A phenylalanine at the end of a target helix is the landmark of this site, an aromatic ring next to a stretch of leucine, isoleucine, valine and cysteine. It belongs to a winged helix-turn-helix transcriptional regulator from Anaerolineae.

The target sequence: MTISCVEFCRALADDTRQRILQLLMDVDELSVSQIVAAFDVSQPTISHHLALLRQLDLVTSRKDGKQVYYALNRERVVACCGRLIARFDPSASRLPPEGDLLGEDTQRSHRQRRRAPDVRRNRPARERG

The starting design, a 63-residue minibinder: DDDIEILIAFKSAARILYNFIIPLAKKNDKESKKKAKKYLRFYLRLLKLIRKRIKKFEKKEKN

Structure prediction before any mutation:
């Protein structure tokens, strides 16, 4: 699912959502109770912001008994940052979409060092463009 | 208005990437180094965009 640059900017521009994301950057995850405790606003307001972030896939959630835990979706945030850069920096318009970033990362789990001769793998006929 | 909202988004994205880089940079495995380099590239691009927008505001203030 692809989020627009406008949606990403709006998600990052809200003061409460910025603080939620900042809290999640420092740890692996936080419960809803822990997140609410860091703010002066109501729990329904925090839950609304978390639902928006979850809907945009900028955070993930899991249930563990009676608590819901949230974590920053780091891969998604990085991909959205790349699209934001491509939107506003003409020299960066060639930055790969999230698909290219995902493909490169999954290739590195092998211990064999056979990749060195294929520096130009992006050049084969499949680019055509 | 739009310039300020965009600048806020750039700064927030840059802060997020910086925090992703720090723990990766402390690790010695190849995967972490590759991720750190990718995130650093994005971070540096965002810093350039931030600087350009700040210069626009400085020009407006000095006119």
């Amino acid at each position: 699912m692809t989020i627009s640059c406008v949606e990403f900017c709006r998600a990052l521009a809200d003061d409460t959502r910025q603080r939620i994301l900042q809290l999640l950057m420092d740890v692996d995850e936080l419960s809803v109770s822990q997140i609410v405790a860091a703010f002066d606003v109501s729990q329904p307001t925090i839950s609304h912001h978390l639902a928006l972030l979850r809907q945009l896939d900028l955070v993930t959630s899991r249930k563990d008994g009676k608590q819901v835990y949230y974590a920053l979706n780091r891969e998604r945030v990085v991909a959205c940052c790349g699209r934001l850069i491509a939107r506003f920096d003409p020299s960066a318009s060639r930055l790969p979409p999230e698909g290219d970033l995902l493909g490169e990362d999954t290739q590195r789990s092998h211990r064999q060092r056979r990749r060195a001769p294929d520096v130009r793998r992006n050049r084969p006929a499949r680019e055509r463009g | 208005d739009d310039d300020i909202e965009i600048l806020i988004a750039f700064k927030s994205a840059a802060r997020i990437l910086y925090n992703f880089i720090i723990p990766l940079a402390k690790k010695n495995d190849k995967e972490s180094k590759k991720k750190a380099k990718k995130y650093l590239r994005f971070y540096l691009r965002l810093l350039k965009l931030i600087r350009k927008r700040i210069k626009k505001f400085e020009k407006k203030e000095k006119n």

That ring is Phe88, and Ile6, Phe10 and Leu49 of the binder gather around it. The binder's first helix also reaches the target's Cys9, Leu12 and Met25, while its second lies along Val78, Gly82 and Ile85. Every structure here, like every gain, loss or tie in binding, is a computed estimate rather than a measurement.

## Leucine at position 20

The first design puts leucine in place of Phe20, which sits on the binder's first helix against the target's Met25, Leu72, Arg74, Val77 and Val78. This binder is predicted to hold the target more tightly, and it becomes the running best. Leu20 keeps only the contact with Arg74, so the gain does not come from touching more residues. Perhaps the ring is too bulky to let the helix settle.

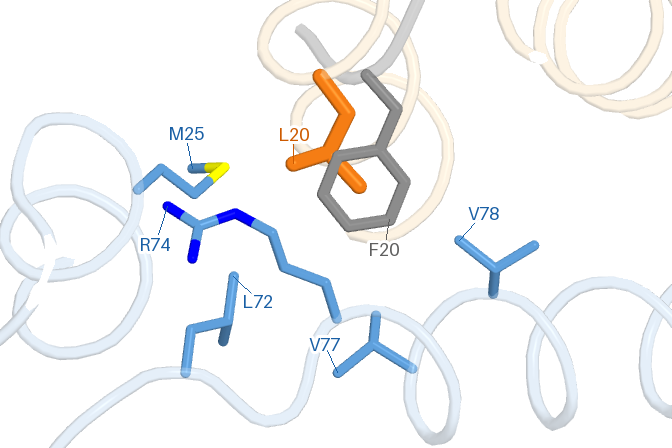
Leucine (orange) in place of the binder's Phe20 (gray), with the target's Met25, Leu72, Arg74, Val77 and Val78 in blue. The close-ups each come from a single predicted structure, whose polar contacts are dashed; the text follows the consensus of the predictions, so the two can differ.

## Tyrosine at position 45

On the second helix, tyrosine goes in place of Arg45, which rests on the target's Ile85. Introducing it sharply lowers the predicted affinity, and the arginine stays. No reliable pose emerges, so there are no new contacts to read. A rigid ring may not fit where a slender, flexible chain does.

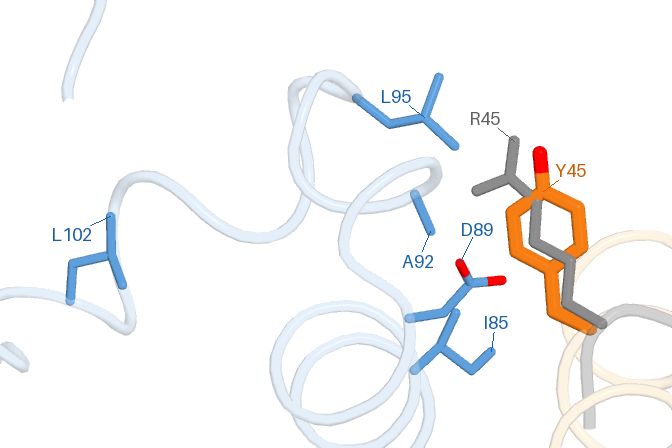
Tyrosine in place of Arg45, with the target's Ile85, Asp89 and Ala92.

## Leucine at position 9

Next comes leucine in place of Ala9, a first-helix residue lying against the target's Cys9. With leucine there, predicted binding falls steeply, and the mutation is dropped. The binder cannot be placed with confidence. My guess is that the helix runs so close to the target here that little more than a methyl group fits.

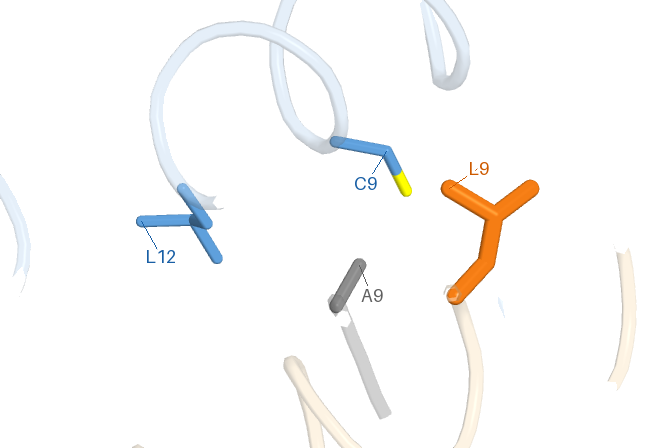
Leucine in place of Ala9, beside the target's Cys9 and Leu12.

## Isoleucine at position 10

This design has isoleucine in place of Phe10, whose ring meets the target's Leu84 and Phe88. The prediction: a worse binder, so Phe10 remains. Ile10 makes no lasting contact with the target. It is hydrophobic too, but shorter and branched close to the backbone, and it probably sits less comfortably at this point on the first helix.

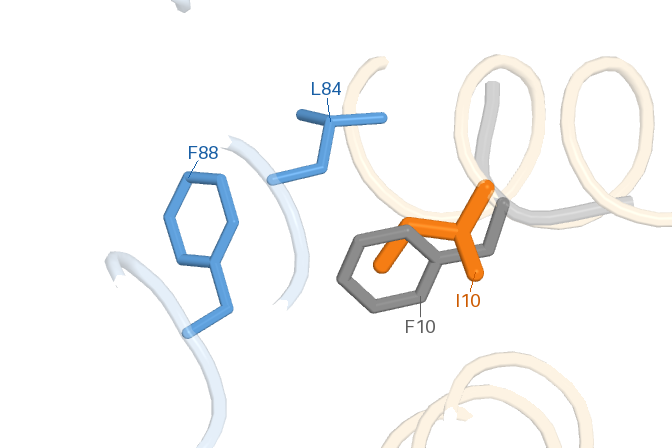
Isoleucine in place of Phe10, with the target's Leu84 and Phe88.

## Glutamine at position 12

Glutamine goes in place of Ser12, which touches the target's Leu12 and Gln18 from the first helix. This version is expected to bind much like the running best, which stands. Gln12 keeps both neighbours and adds a hydrogen bond to Gln18. Amides bond well with water too, so pairing them may bring little net gain.

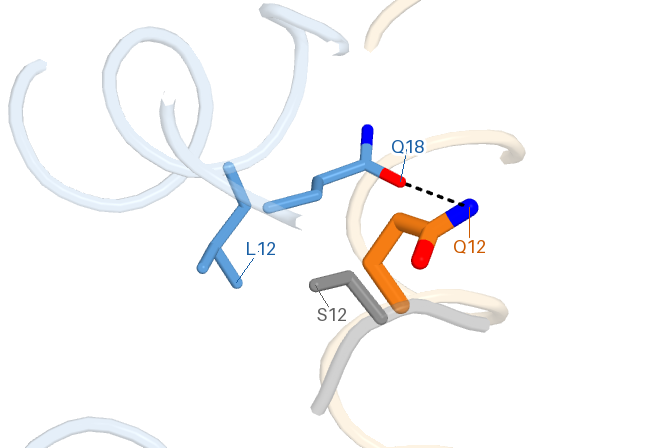
Glutamine in place of Ser12, near the target's Leu12 and Gln18.

## Glutamate at position 10

Here glutamate stands in place of Phe10, the ring against the target's Leu84 and Phe88. Introducing the acid keeps the predicted affinity about where it was, and the running best is unchanged. Glu10 only grazes those residues, so the ring looks dispensable. The contacts do not really explain why glutamate is tolerated and isoleucine is not, though a chain unbranched near the backbone may suit this helix better.

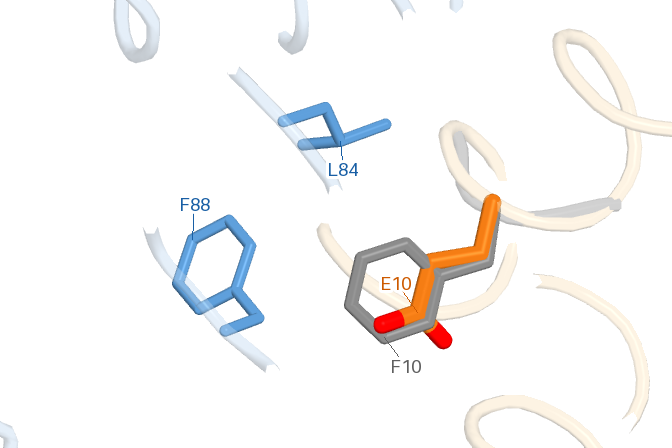
Glutamate in place of Phe10, with the target's Leu84 and Phe88 and the old binder laid onto the new pose.

## Methionine at position 20

Now methionine goes in place of Leu20, which leans on the target's Arg74. With methionine present, computed binding falls, and leucine is kept. Met20 touches both Arg74 and Val78 of the target, so, like phenylalanine, it reaches more and does worse than leucine. The spot seems to prefer a compact side chain, and methionine may also pay for being held still.

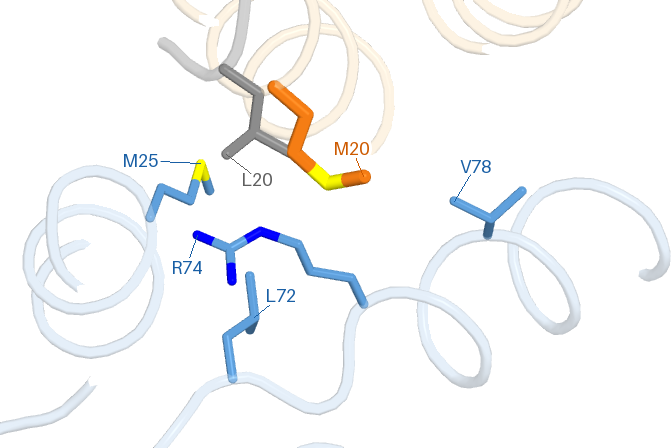
Methionine in place of Leu20, among the target's Met25, Leu72, Arg74 and Val78.

## Isoleucine at position 41

The mutation is isoleucine in place of Arg41, a second-helix residue with no persistent partner on the target. The computed result: essentially no change in binding, and Arg41 stays. Ile41 picks up the target's Leu101. That residue lies in a loop, which may be too mobile to make a hydrophobic contact worth much.

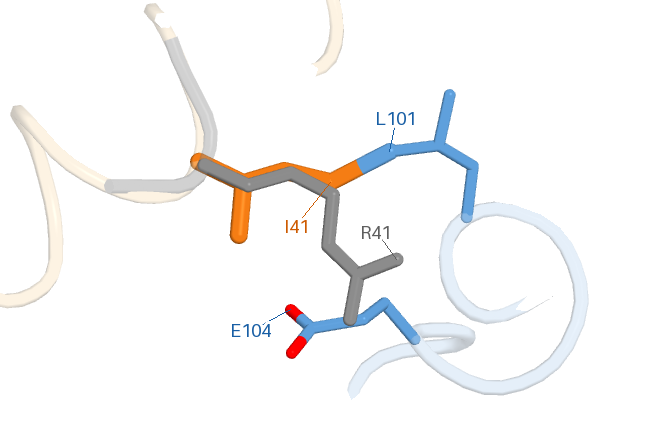
Isoleucine in place of Arg41, with the target's Leu101 and Glu104 and the old binder overlaid on the new pose.

## Isoleucine at position 17

Isoleucine goes in place of Leu17, which sits on the first helix against the target's Cys81. This binder is predicted to hold the target far more loosely, and it is set aside. Ile17 still meets Cys81 and adds Val78, while the binder's Arg45 gains the target's Leu95. Nothing in those contacts accounts for the loss. I suspect that moving the branch next to the backbone strains the helix or its fit.

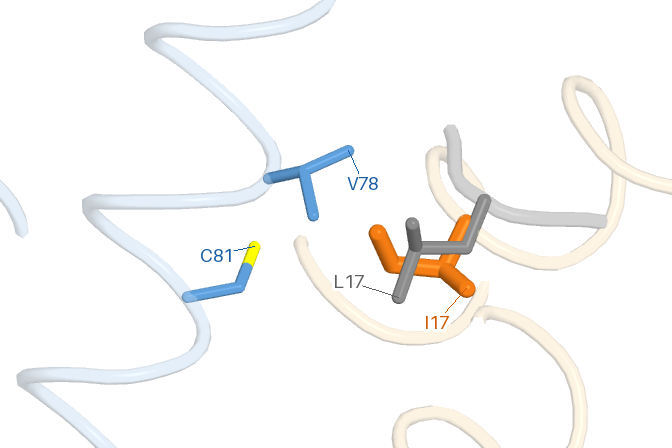
Isoleucine in place of Leu17, beside the target's Val78 and Cys81.

## Asparagine at position 53

Toward the far end of the second helix, asparagine goes in place of Arg53, which just brushes the target's Phe88. Introducing it leaves the modelled affinity about the same, and it is not carried forward. Asn53 has no regular contact with the target. The binder shifts, and its Glu5 reaches the target's Arg10. Position 53 probably lies too near the rim to matter much.

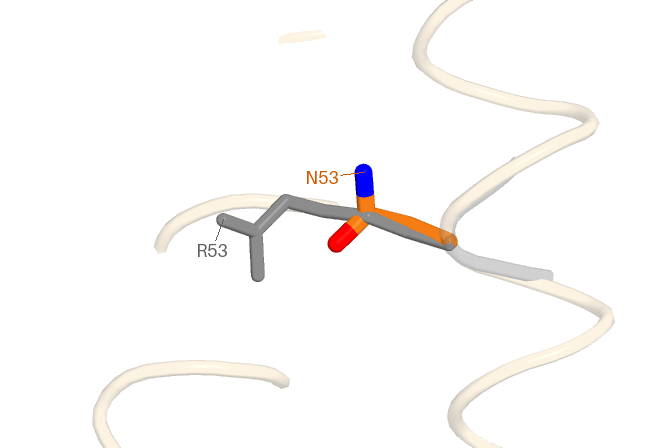
Asparagine in place of Arg53, with the old binder laid onto the new pose and no target residue near enough to draw.

## Tyrosine at position 42

This design puts tyrosine in place of Phe42, a second-helix ring lying on the target's Val78, Gly82, Ile85 and Leu102. With tyrosine there, predicted binding rises, and this becomes the running best. Tyr42 stays on Val78, Gly82 and Ile85 and lets go of Leu102. Glycine, having no side chain, plausibly leaves room for either ring. The hydroxyl may suit a partly exposed edge, but it shows no hydrogen bond to the target that would explain the gain.

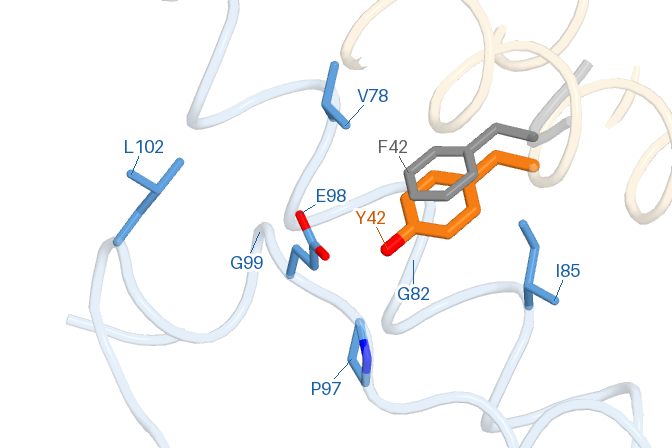
Tyrosine in place of Phe42, with target residues including Val78, Gly82, Ile85 and Leu102.

## Phenylalanine at position 46

One turn along, phenylalanine goes in place of Leu46, which touches the target's Ile85. The prediction: a better binder, and the new running best. Phe46 spans the target's Cys81, Leu84 and Ile85, although the binder's Arg45 loses touch with the target's Ala92. The larger ring probably covers hydrophobic surface that leucine leaves open.

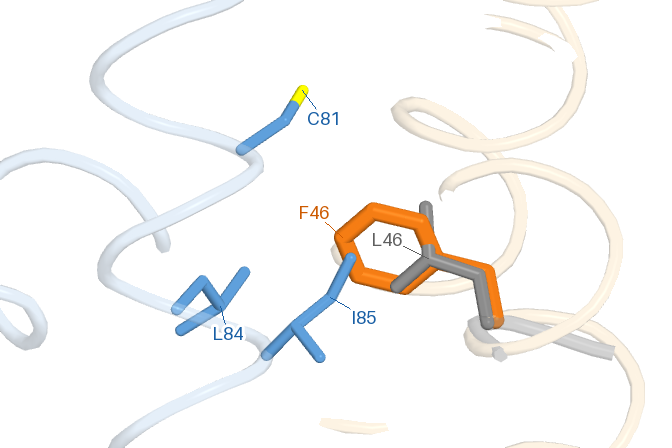
Phenylalanine in place of Leu46, with the target's Cys81, Leu84 and Ile85 and the old binder superposed on the new pose.

## Tyrosine at position 46

Tyrosine in place of Phe46 adds a hydroxyl to the ring covering the target's Cys81, Leu84 and Ile85. This design is expected to bind about as well as the running best, which keeps phenylalanine. Tyr46 holds the same contacts and hydrogen bonds to the backbone of Cys81. Elsewhere the binder's Glu5 and Leu49 part from the target's Arg10 and Asp89, respectively. The new bond may only repay those losses and the cost of taking the hydroxyl out of water.

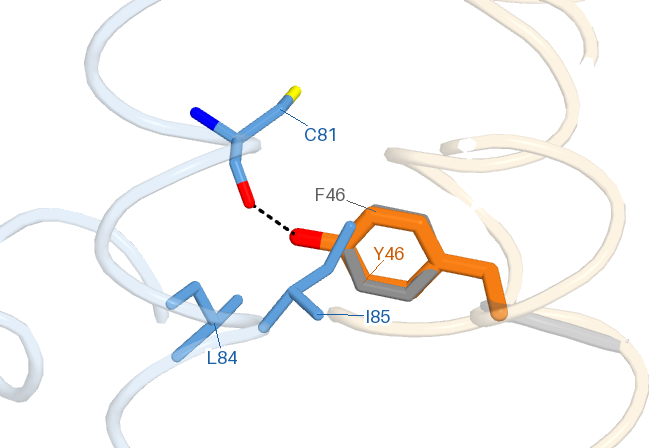
Tyrosine in place of Phe46, with the target's Cys81, Leu84 and Ile85 and the old binder laid onto the new pose.

## Glutamate at position 2

At the start of the first helix, glutamate goes in place of Asp2, which has no stable contact with the target. Introducing it leaves the predicted affinity much as it was, and Asp2 is retained. Glu2 finds no steady partner either, so the target probably sees little difference between the two acids.

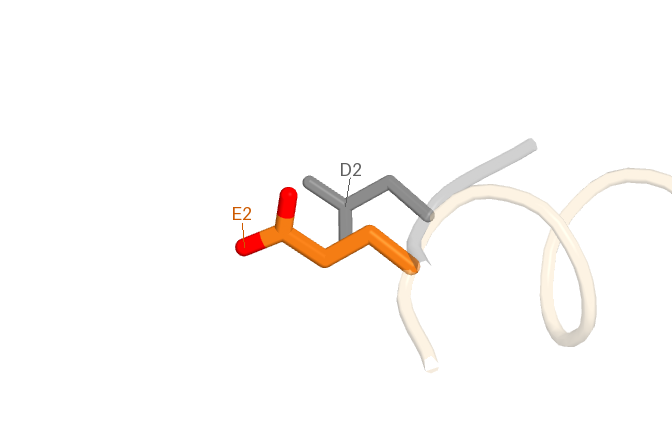
Glutamate in place of Asp2, with no target residue close enough to show.

## Valine at position 8

Valine goes in place of Ile8, a first-helix residue resting on the target's Ala13. With valine there, computed binding stays level, and the running best stands. Val8 still reaches Ala13, so the extra carbon seems unnecessary. The binder moves, with its Arg15 gaining a hydrogen bond to the target's Gln18 and its Arg45 losing one to the target's Ser91, changes that may cancel.

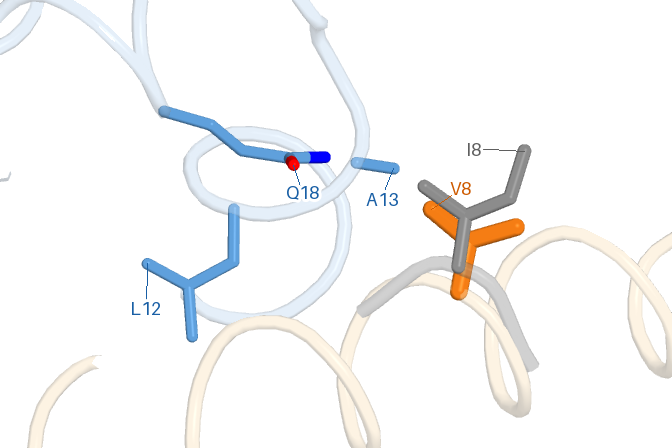
Valine in place of Ile8, near the target's Leu12, Ala13 and Gln18.

## Aspartate at position 46

This design has aspartate in place of Phe46, the ring on the target's Cys81, Leu84 and Ile85. The computed verdict: a far worse binder, and Phe46 stays. There is no trustworthy pose to inspect. A short, charged side chain would give up the hydrophobic packing and be costly to bury, which is the likely trouble.

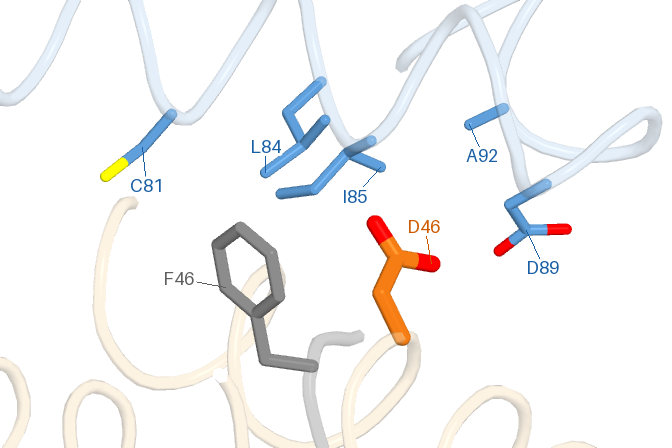
Aspartate in place of Phe46, laid onto the earlier design's pose, with target residues including Cys81, Leu84 and Ile85.

## Glutamine at position 45

Glutamine goes in place of Arg45, which in the running best lies on the target's Ile85, forms a salt bridge with Asp89 and hydrogen bonds to Ser91. This binder is predicted to hold the target about as tightly as the running best, so arginine remains. Gln45 touches Ile85 and Ala92 without those polar links. The binder settles differently, and its Arg15 hydrogen bonds to the target's Gln18. Given the tyrosine result, flexibility seems to matter more here than charge.

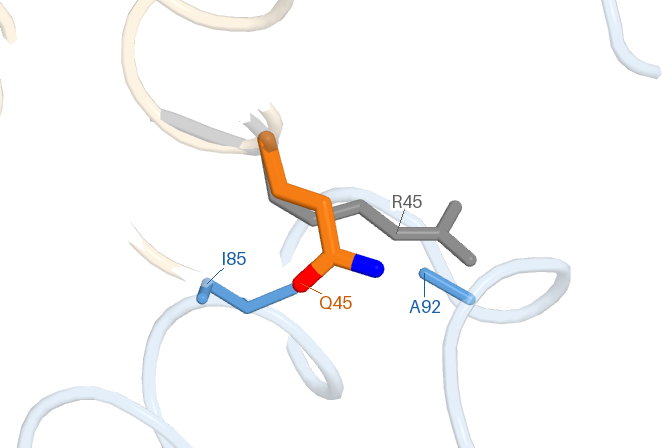
Glutamine in place of Arg45, with the target's Ile85 and Ala92 and the old binder overlaid on the new pose.

## The best design and what the target wants

The best design overall carries leucine in place of Phe20, tyrosine in place of Phe42 and phenylalanine in place of Leu46. It is predicted to bind far better than the starting design, and its interface is modelled with confidence.

Its sequence: DDDIEILIAFKSAARILYNLIIPLAKKNDKESKKKAKKYLRYYLRFLKLIRKRIKKFEKKEKN

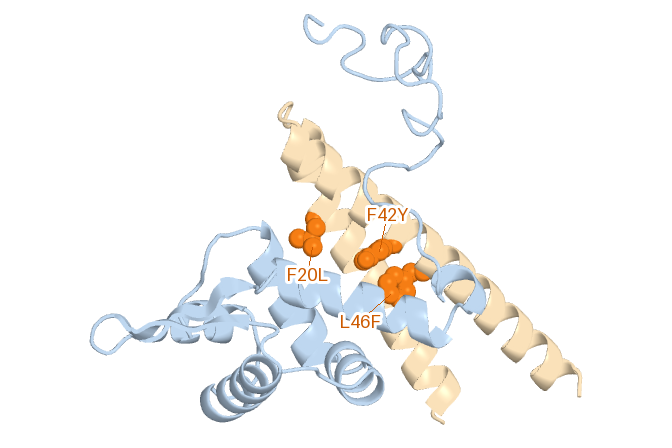
The whole final complex, with the target pale blue, the binder pale orange and the side chains that differ from the start as orange spheres.

The predictions favor a binder that covers the hydrophobic face of the target helix from Val78 to Phe88. On the binder's second helix that means aromatic rings: tyrosine at 42, over the target's Val78, Cys81, Gly82 and Ile85, and phenylalanine or tyrosine at 46, over Cys81, Leu84 and Ile85. Beside them, position 45 does well with a flexible polar chain, either arginine or glutamine.

On the first helix the predictions favor modest size and the proper shape: alanine at 9 against the target's Cys9, leucine at 17 against Cys81 and leucine at 20 against Arg74. Position 10 accepts phenylalanine or glutamate, and the mutations tried at 2, 8, 12, 41 and 53 make little computed difference.

The largest predicted losses come from leucine at 9, isoleucine at 17, tyrosine at 45 and aspartate at 46. Isoleucine at 10 and methionine or phenylalanine at 20 are also disfavored. An added contact or hydrogen bond does not by itself improve predicted binding to this target, and how well a side chain fits its place appears to be the better guide.